The target is type III pantothenate kinase from bacteria.

Target sequence: MKYRNPLEVGADRIANSIAATHQFPDTPLIIIDFGTATTFCVLDARKNYLGGAILPGLRLSMETLSNNTAKLPPVDLVRMNEVVGRSTVESIQSGLYYGALGAAREIVTRIKQGILANQNPLVLATGGFAPLFQKENLYDHLLSDLVLHGVRIAMSMQKGKLTN

Starting binder sequence: SNELRRRFLSFLDSAEEELDDEEFRDDRRYRRFARRMRRAIDDARREIRRRGESNFNYDFFDRYDSQKRDIVRDFFADQ

Backbone model:
Amino acid sequence: MKYRNPLEVGADRIANSIAATHQFPDTPLIIIDFGTATTFCVLDARKNYLGGAILPGLRLSMETLSNNTAKLPPVDLVRMNEVVGRSTVESIQSGLYYGALGAAREIVTRIKQGILANQNPLVLATGGFAPLFQKENLYDHLLSDLVLHGVRIAMSMQKGKLTN
Amino acid sequence: SNELRRRFLSFLDSAEEELDDEEFRDDRRYRRFARRMRRAIDDARREIRRRGESNFNYDFFDRYDSQKRDIVRDFFADQ
């Protein structure tokens, strides 16, 4: 299924998609960008952008708690080993970490069971907070800033493909 | 955390290295894009160094991400 209004897709998500399909051709992809928002971009093996999902990012989620509740302090964003926190700080840290991990797992699982069923997609992660989840077996590849690579590829395609 | 700080600095280093592109370095559109990206990278590095490890609330992640998003949008609009 194609995205209903292609003009709604942000340039950075397009650039990520261009870079990812260039690096991993002929493979369905799920791209998770752990940035200001946590975004999921879904592509088939033919480089078609199928759609995605958008969540608040980790810092935004943390600030929502600290700015909008009277007694919840801001906390450092860290990987957690135990789900049951033994302080207010640990409880917030755990909820943010395992909440984001759980949401990402659920979304990836549903994509793999639905629109990309039986296609064995690669799960790619990028963005500043992606390393937090490196030990969680959530994604196949942790990639540096794909957007810049995507811009350079788009320039090459434009110059090389203007006569196409 | 110190791991995130280290990883983000490493991502910024990789991004700056990727901006050095001999094929497009004389292209006006690419030069403007690269100059703006270098400024955003340098600003992020400066903010990380100023804050130190113990006062790390990650707002520079959002600022860098927002700047990058604007720069990329402007690049694609500048046909």

All structures and outcomes here were computed, with effects judged at the predicted interface, and none was measured.

## Step 1: positions 1 and 8

Replacing the binder's S with K at position 1 and F with Q at position 8 weakened the modelled interaction. S1 had made a backbone hydrogen bond to target D76, and F8, in helix 1, had rested against target G128. Neither new side chain found a steady partner, and binder D65 lost its hydrogen bonds to target T36.

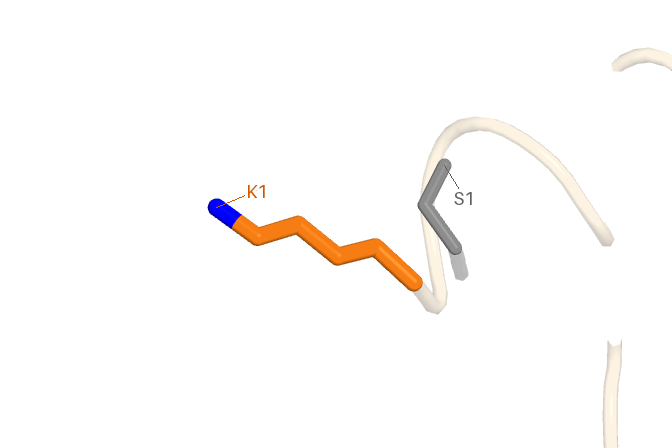
S to K at position 1, with the old binder overlaid on the new pose, the old side chain gray, the new one orange, and no target residue (blue in close-ups) near enough to draw. The close-ups each come from a single predicted structure, whose polar contacts are dashed; a bond that most other predictions lack is treated as absent in the text.

## Step 2: positions 30 and 59

With Y to L at position 30 and D to Y at position 59, the binder came out behind in the prediction. In helix 2, Y30 had covered target R152 and M155, while the smaller leucine reached only M155. Y59 gained contacts with target R59 and E63, but these apparently did not offset the losses.

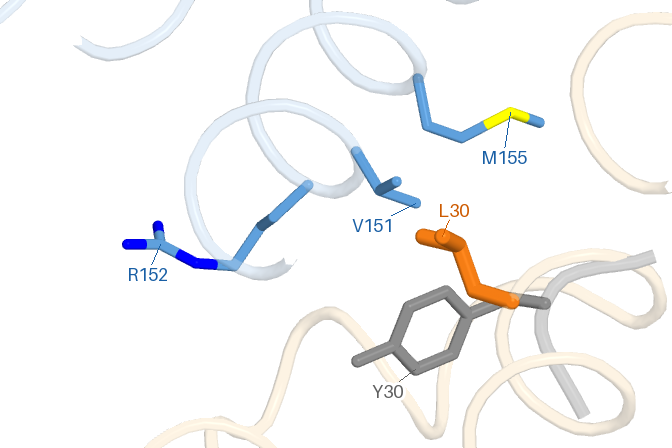
Y to L at position 30, beside target V151, R152 and M155.

## Step 3: positions 61, 65 and 68

Three replacements in helix 3, F to Y at position 61, D to E at position 65 and K to R at position 68, had a positive predicted effect. Y61 kept the ring contacts with target G128 and F129, added G35, and hydrogen-bonded to the G128 backbone. Glycine leaves the backbone accessible, which probably suits a ring carrying a hydroxyl.

E65 kept the bonds to target T36 and packed against G35 and T36, despite approaching the like-charged D33. R68 traded a salt bridge with target D145 for contact with V147 and L148. All three were carried forward as the current lead.

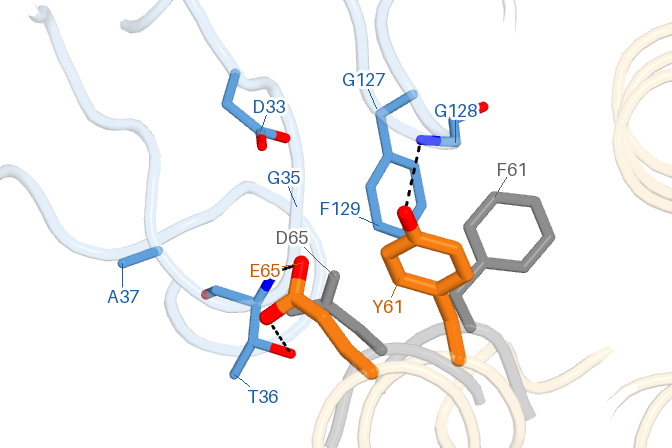
F to Y at position 61 and D to E at position 65, with target D33, G35, T36, G128 and F129.

## Step 4: positions 69 and 76

R to L at position 69 and F to R at position 76 were predicted to be harmless. Binder L69 gave up a salt bridge with target D12 but lay against A11 and D12. R76 lost the phenylalanine's hold on target A15 and A154, seemingly at little cost. The current lead stayed.

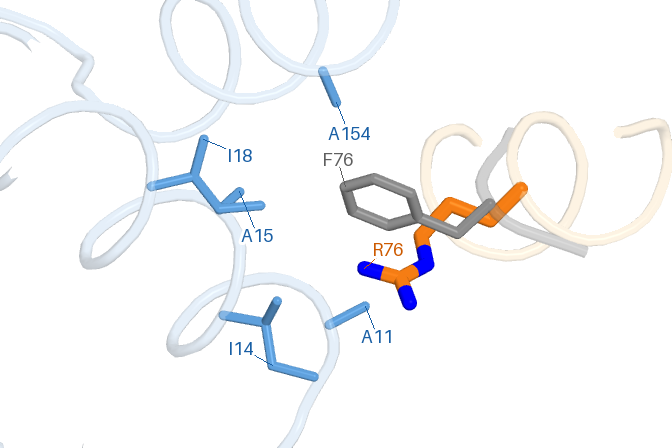
F to R at position 76, near target A11, I14, A15 and A154.

## Step 5: positions 24, 58 and 62

The modelled interaction got weaker with F to W at position 24, Y to F at position 58 and D to S at position 62. Binder W24 kept the old contacts and added target K161. F58 lacked the hydroxyl that had bonded to target D76. S62 left target T36 and reduced a salt bridge with R59 to a hydrogen bond. The polar losses may explain the result, though none was isolated.

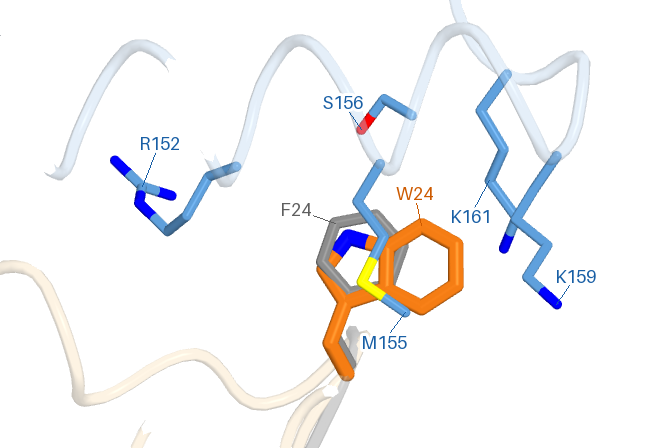
F to W at position 24, alongside target M155, S156, K159 and K161.

## Step 6: positions 62 and 75

D to E at position 62 and F to I at position 75 left the prediction about level, so neither was adopted. Binder E62 lost the hydrogen bond to target T36 but kept the R59 salt bridge, suggesting that charge mattered more than length. I75 still touched target M155, though no longer V151.

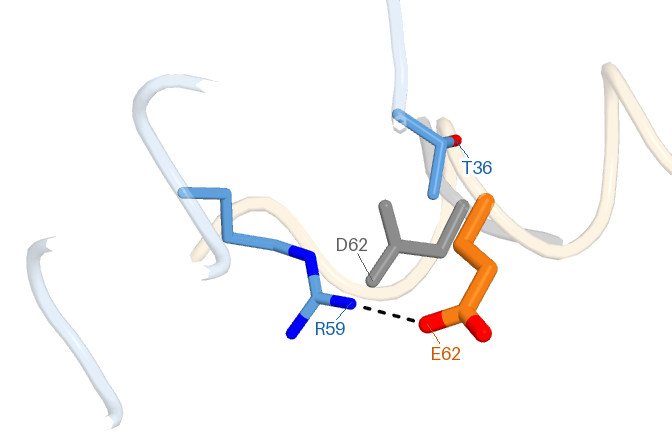
D to E at position 62, with target T36 and R59.

## Step 7: positions 8 and 29

A design with F to V at position 8 and R to K at position 29 was expected to be a much weaker binder. Valine lost the ring's contacts with target G128 and F129, presumably being too short. K29 preserved the hydrogen bond to target Q158, making position 8 the likelier cause.

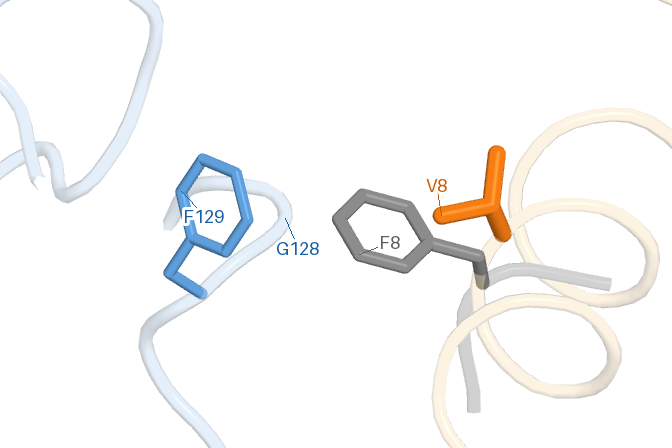
F to V at position 8, facing target G128 and F129.

## Step 8: positions 7, 8 and 29

The predicted effect of R to K at position 7, F to Y at position 8 and R to M at position 29 was strongly negative. Binder K7 and M29 lost hydrogen bonds to target Q134 and Q158, respectively. Y8 touched target G128 but not F129, hinting that even an added hydroxyl fitted poorly. Binder E18 also lost contact with target L148 and H149.

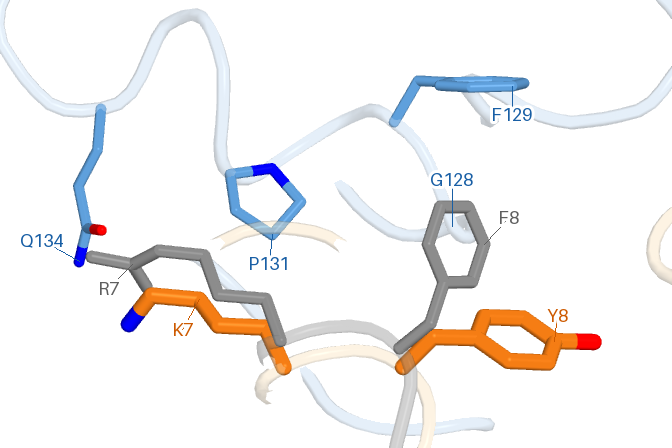
R to K at position 7 and F to Y at position 8, with target G128, F129, P131 and Q134.

## Step 9: positions 7 and 24

R to I at position 7 together with F to L at position 24 came out ahead in the prediction. Binder I7 stayed against target P131 without the Q134 hydrogen bond, and a nonpolar side chain plausibly suited that proline surface. L24, in a loop, kept target M155 and K159 while exchanging S156 for R152. Both joined the current lead.

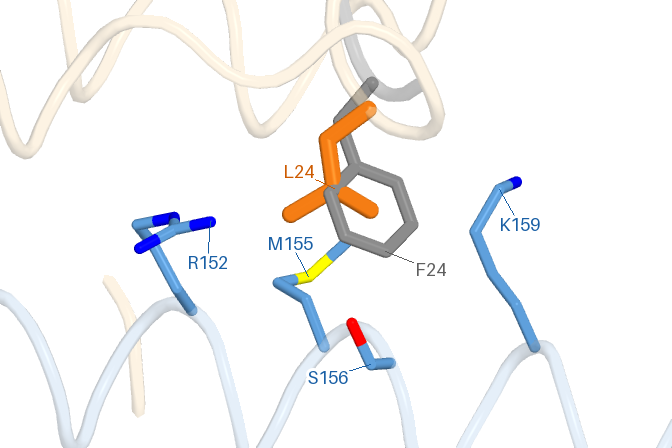
F to L at position 24, among target R152, M155, S156 and K159.

## Step 10: positions 23 and 69

Changing E to L at position 23 and R to E at position 69 made little predicted difference. Either residue at binder position 23 only grazed target K159. E69 faced the like charge of target D12, but hydrogen bonds to the A11 and D12 backbone may have compensated. The current lead was retained.

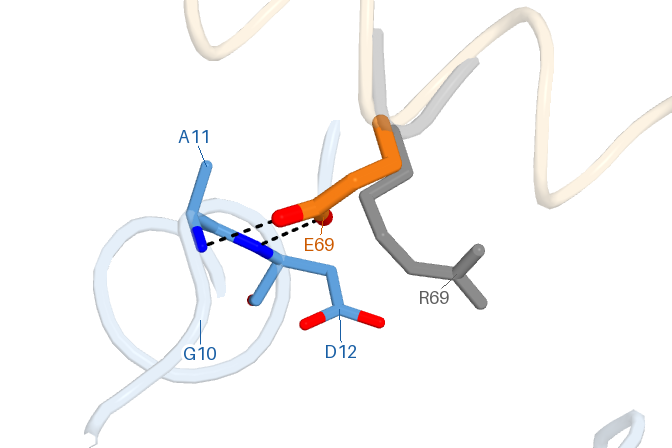
R to E at position 69, next to target G10, A11 and D12.

## Step 11: positions 30 and 58

Y to W at position 30 and Y to P at position 58 made the modelled interaction stronger. In the current lead, Y30 had touched only target R152, whereas the broader tryptophan spanned V151, R152 and M155.

P58 gave up the hydrogen bond to target D76 but added L77 and F129 to its contact with R59. The backbone of binder F56 now bonded to D76, perhaps because proline reshaped the loop. Both replacements were kept.

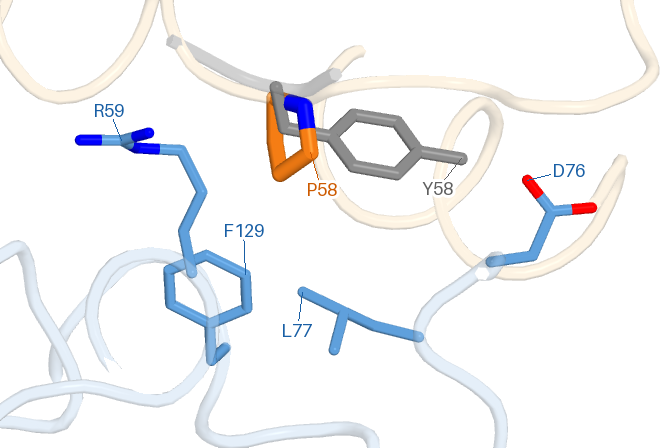
Y to P at position 58, with target R59, D76, L77 and F129.

## Step 12: positions 14 and 25

With S to A at position 14 and R to E at position 25, the binder fell far behind in the prediction. Position 14 only brushed target S144 and position 25 had no steady partner, before or after, so their contacts did not explain this. Binder L4 and F8 both lost target F129, which may reflect a shift of helix 1.

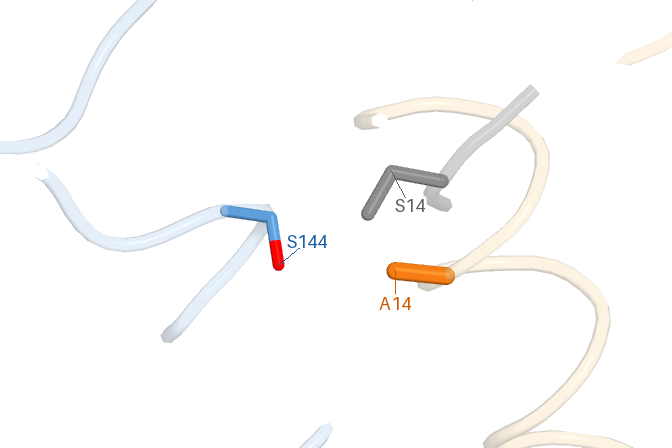
S to A at position 14, near target S144.

## Step 13: positions 27 and 69

D to E at position 27 and R to S at position 69 were predicted to be neutral and were not kept. Binder E27 preserved the salt bridge with target K159. S69 hardly reached target D12, again suggesting that the arginine's salt bridge was dispensable.

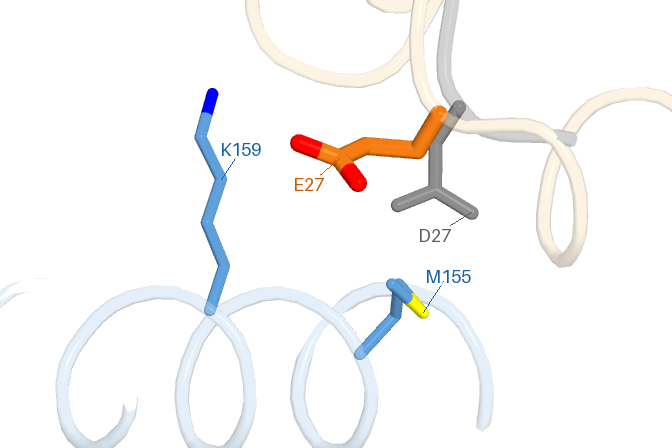
D to E at position 27, with target M155 and K159.

## Step 14: positions 27 and 29

Pairing D to E at position 27 with R to Q at position 29 left the modelled interaction essentially unchanged. This time binder E27 lay against target M155 and K159 without a salt bridge, and Q29 swapped the Q158 hydrogen bond for contact with M155. Neither bond appeared essential, and the current lead stood.

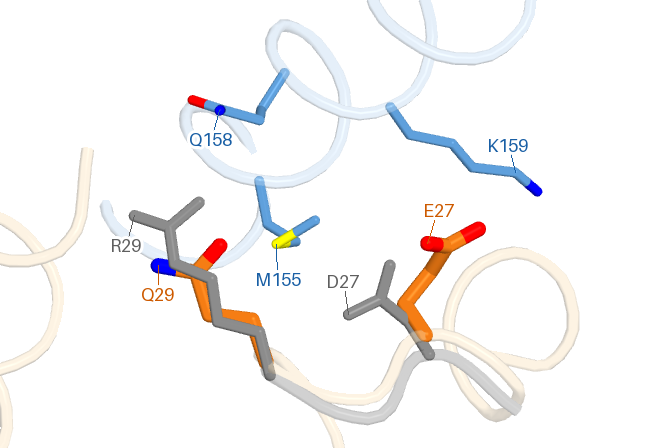
D to E at position 27 and R to Q at position 29, with target M155, Q158 and K159.

## Step 15: positions 4 and 18

L to M at position 4 and E to V at position 18 had no clear predicted effect and were set aside. Binder M4 covered the same nonpolar patch of target L77, F129 and L132. V18 lost a hydrogen bond to target H149 and a salt bridge with R152, but packed against both and L148, which evidently sufficed.

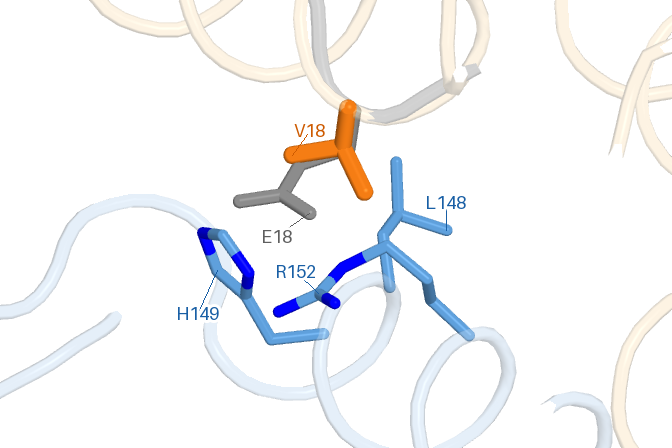
E to V at position 18, against target L148, H149 and R152.

## Step 16: positions 8, 65 and 79

F to H at position 8, E to R at position 65 and Q to S at position 79 were predicted to be very harmful. Binder H8 bonded to the target G128 backbone but lost F129. R65 gained a salt bridge with target D33 while abandoning G35 and T36, so pairing charges did not rescue the design. Position 79 had little contact either way.

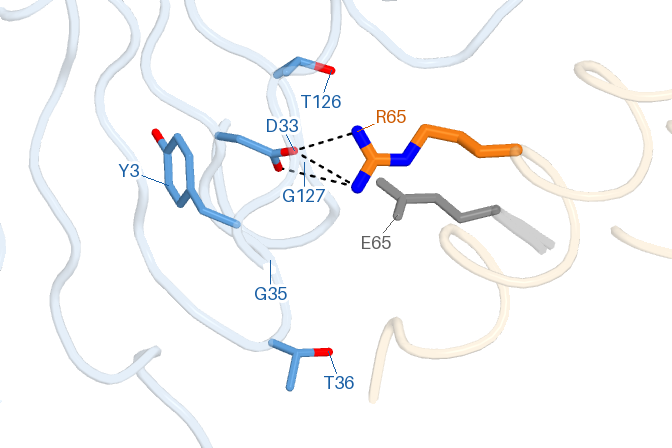
E to R at position 65, near target D33, G35 and T36.

## What the predictions favor

The best design combined steps 3, 9 and 11 and was expected to be a much stronger binder than the start, with a confidently predicted interface.

Final binder sequence: SNELRRIFLSFLDSAEEELDDEELRDDRRWRRFARRMRRAIDDARREIRRRGESNFNPDFYDRYESQRRDIVRDFFADQ

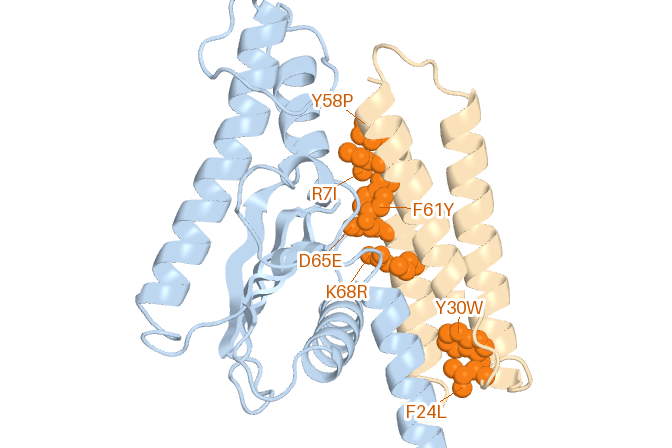
The final complex, with the target pale blue, the binder pale orange and side chains that differ from the start as orange spheres.

Replacements always came in groups, so preferences at single positions are inferences. Around target L77, G128, F129, P131 and L132, the predictions favor nonpolar binder residues: L or M at 4, I at 7, P at 58 and especially F at 8. Every design that replaced F8 fell behind.

Near target G35, T36, R59 and G128, they favor binder Y61 for its backbone hydrogen bond, an acid at 62, and E65 bonding to T36. Along the target helix from V147 to K159, they favor a broad ring at 30, leucine at 24 and arginine at 68.

Binder positions 18, 27, 29 and 69 tolerated some change. The predictions argue against a small residue at 30, losing the charge at 62, or reversing it at 65. They also warn against assuming that positions with little contact, such as 14 and 25, are free to change.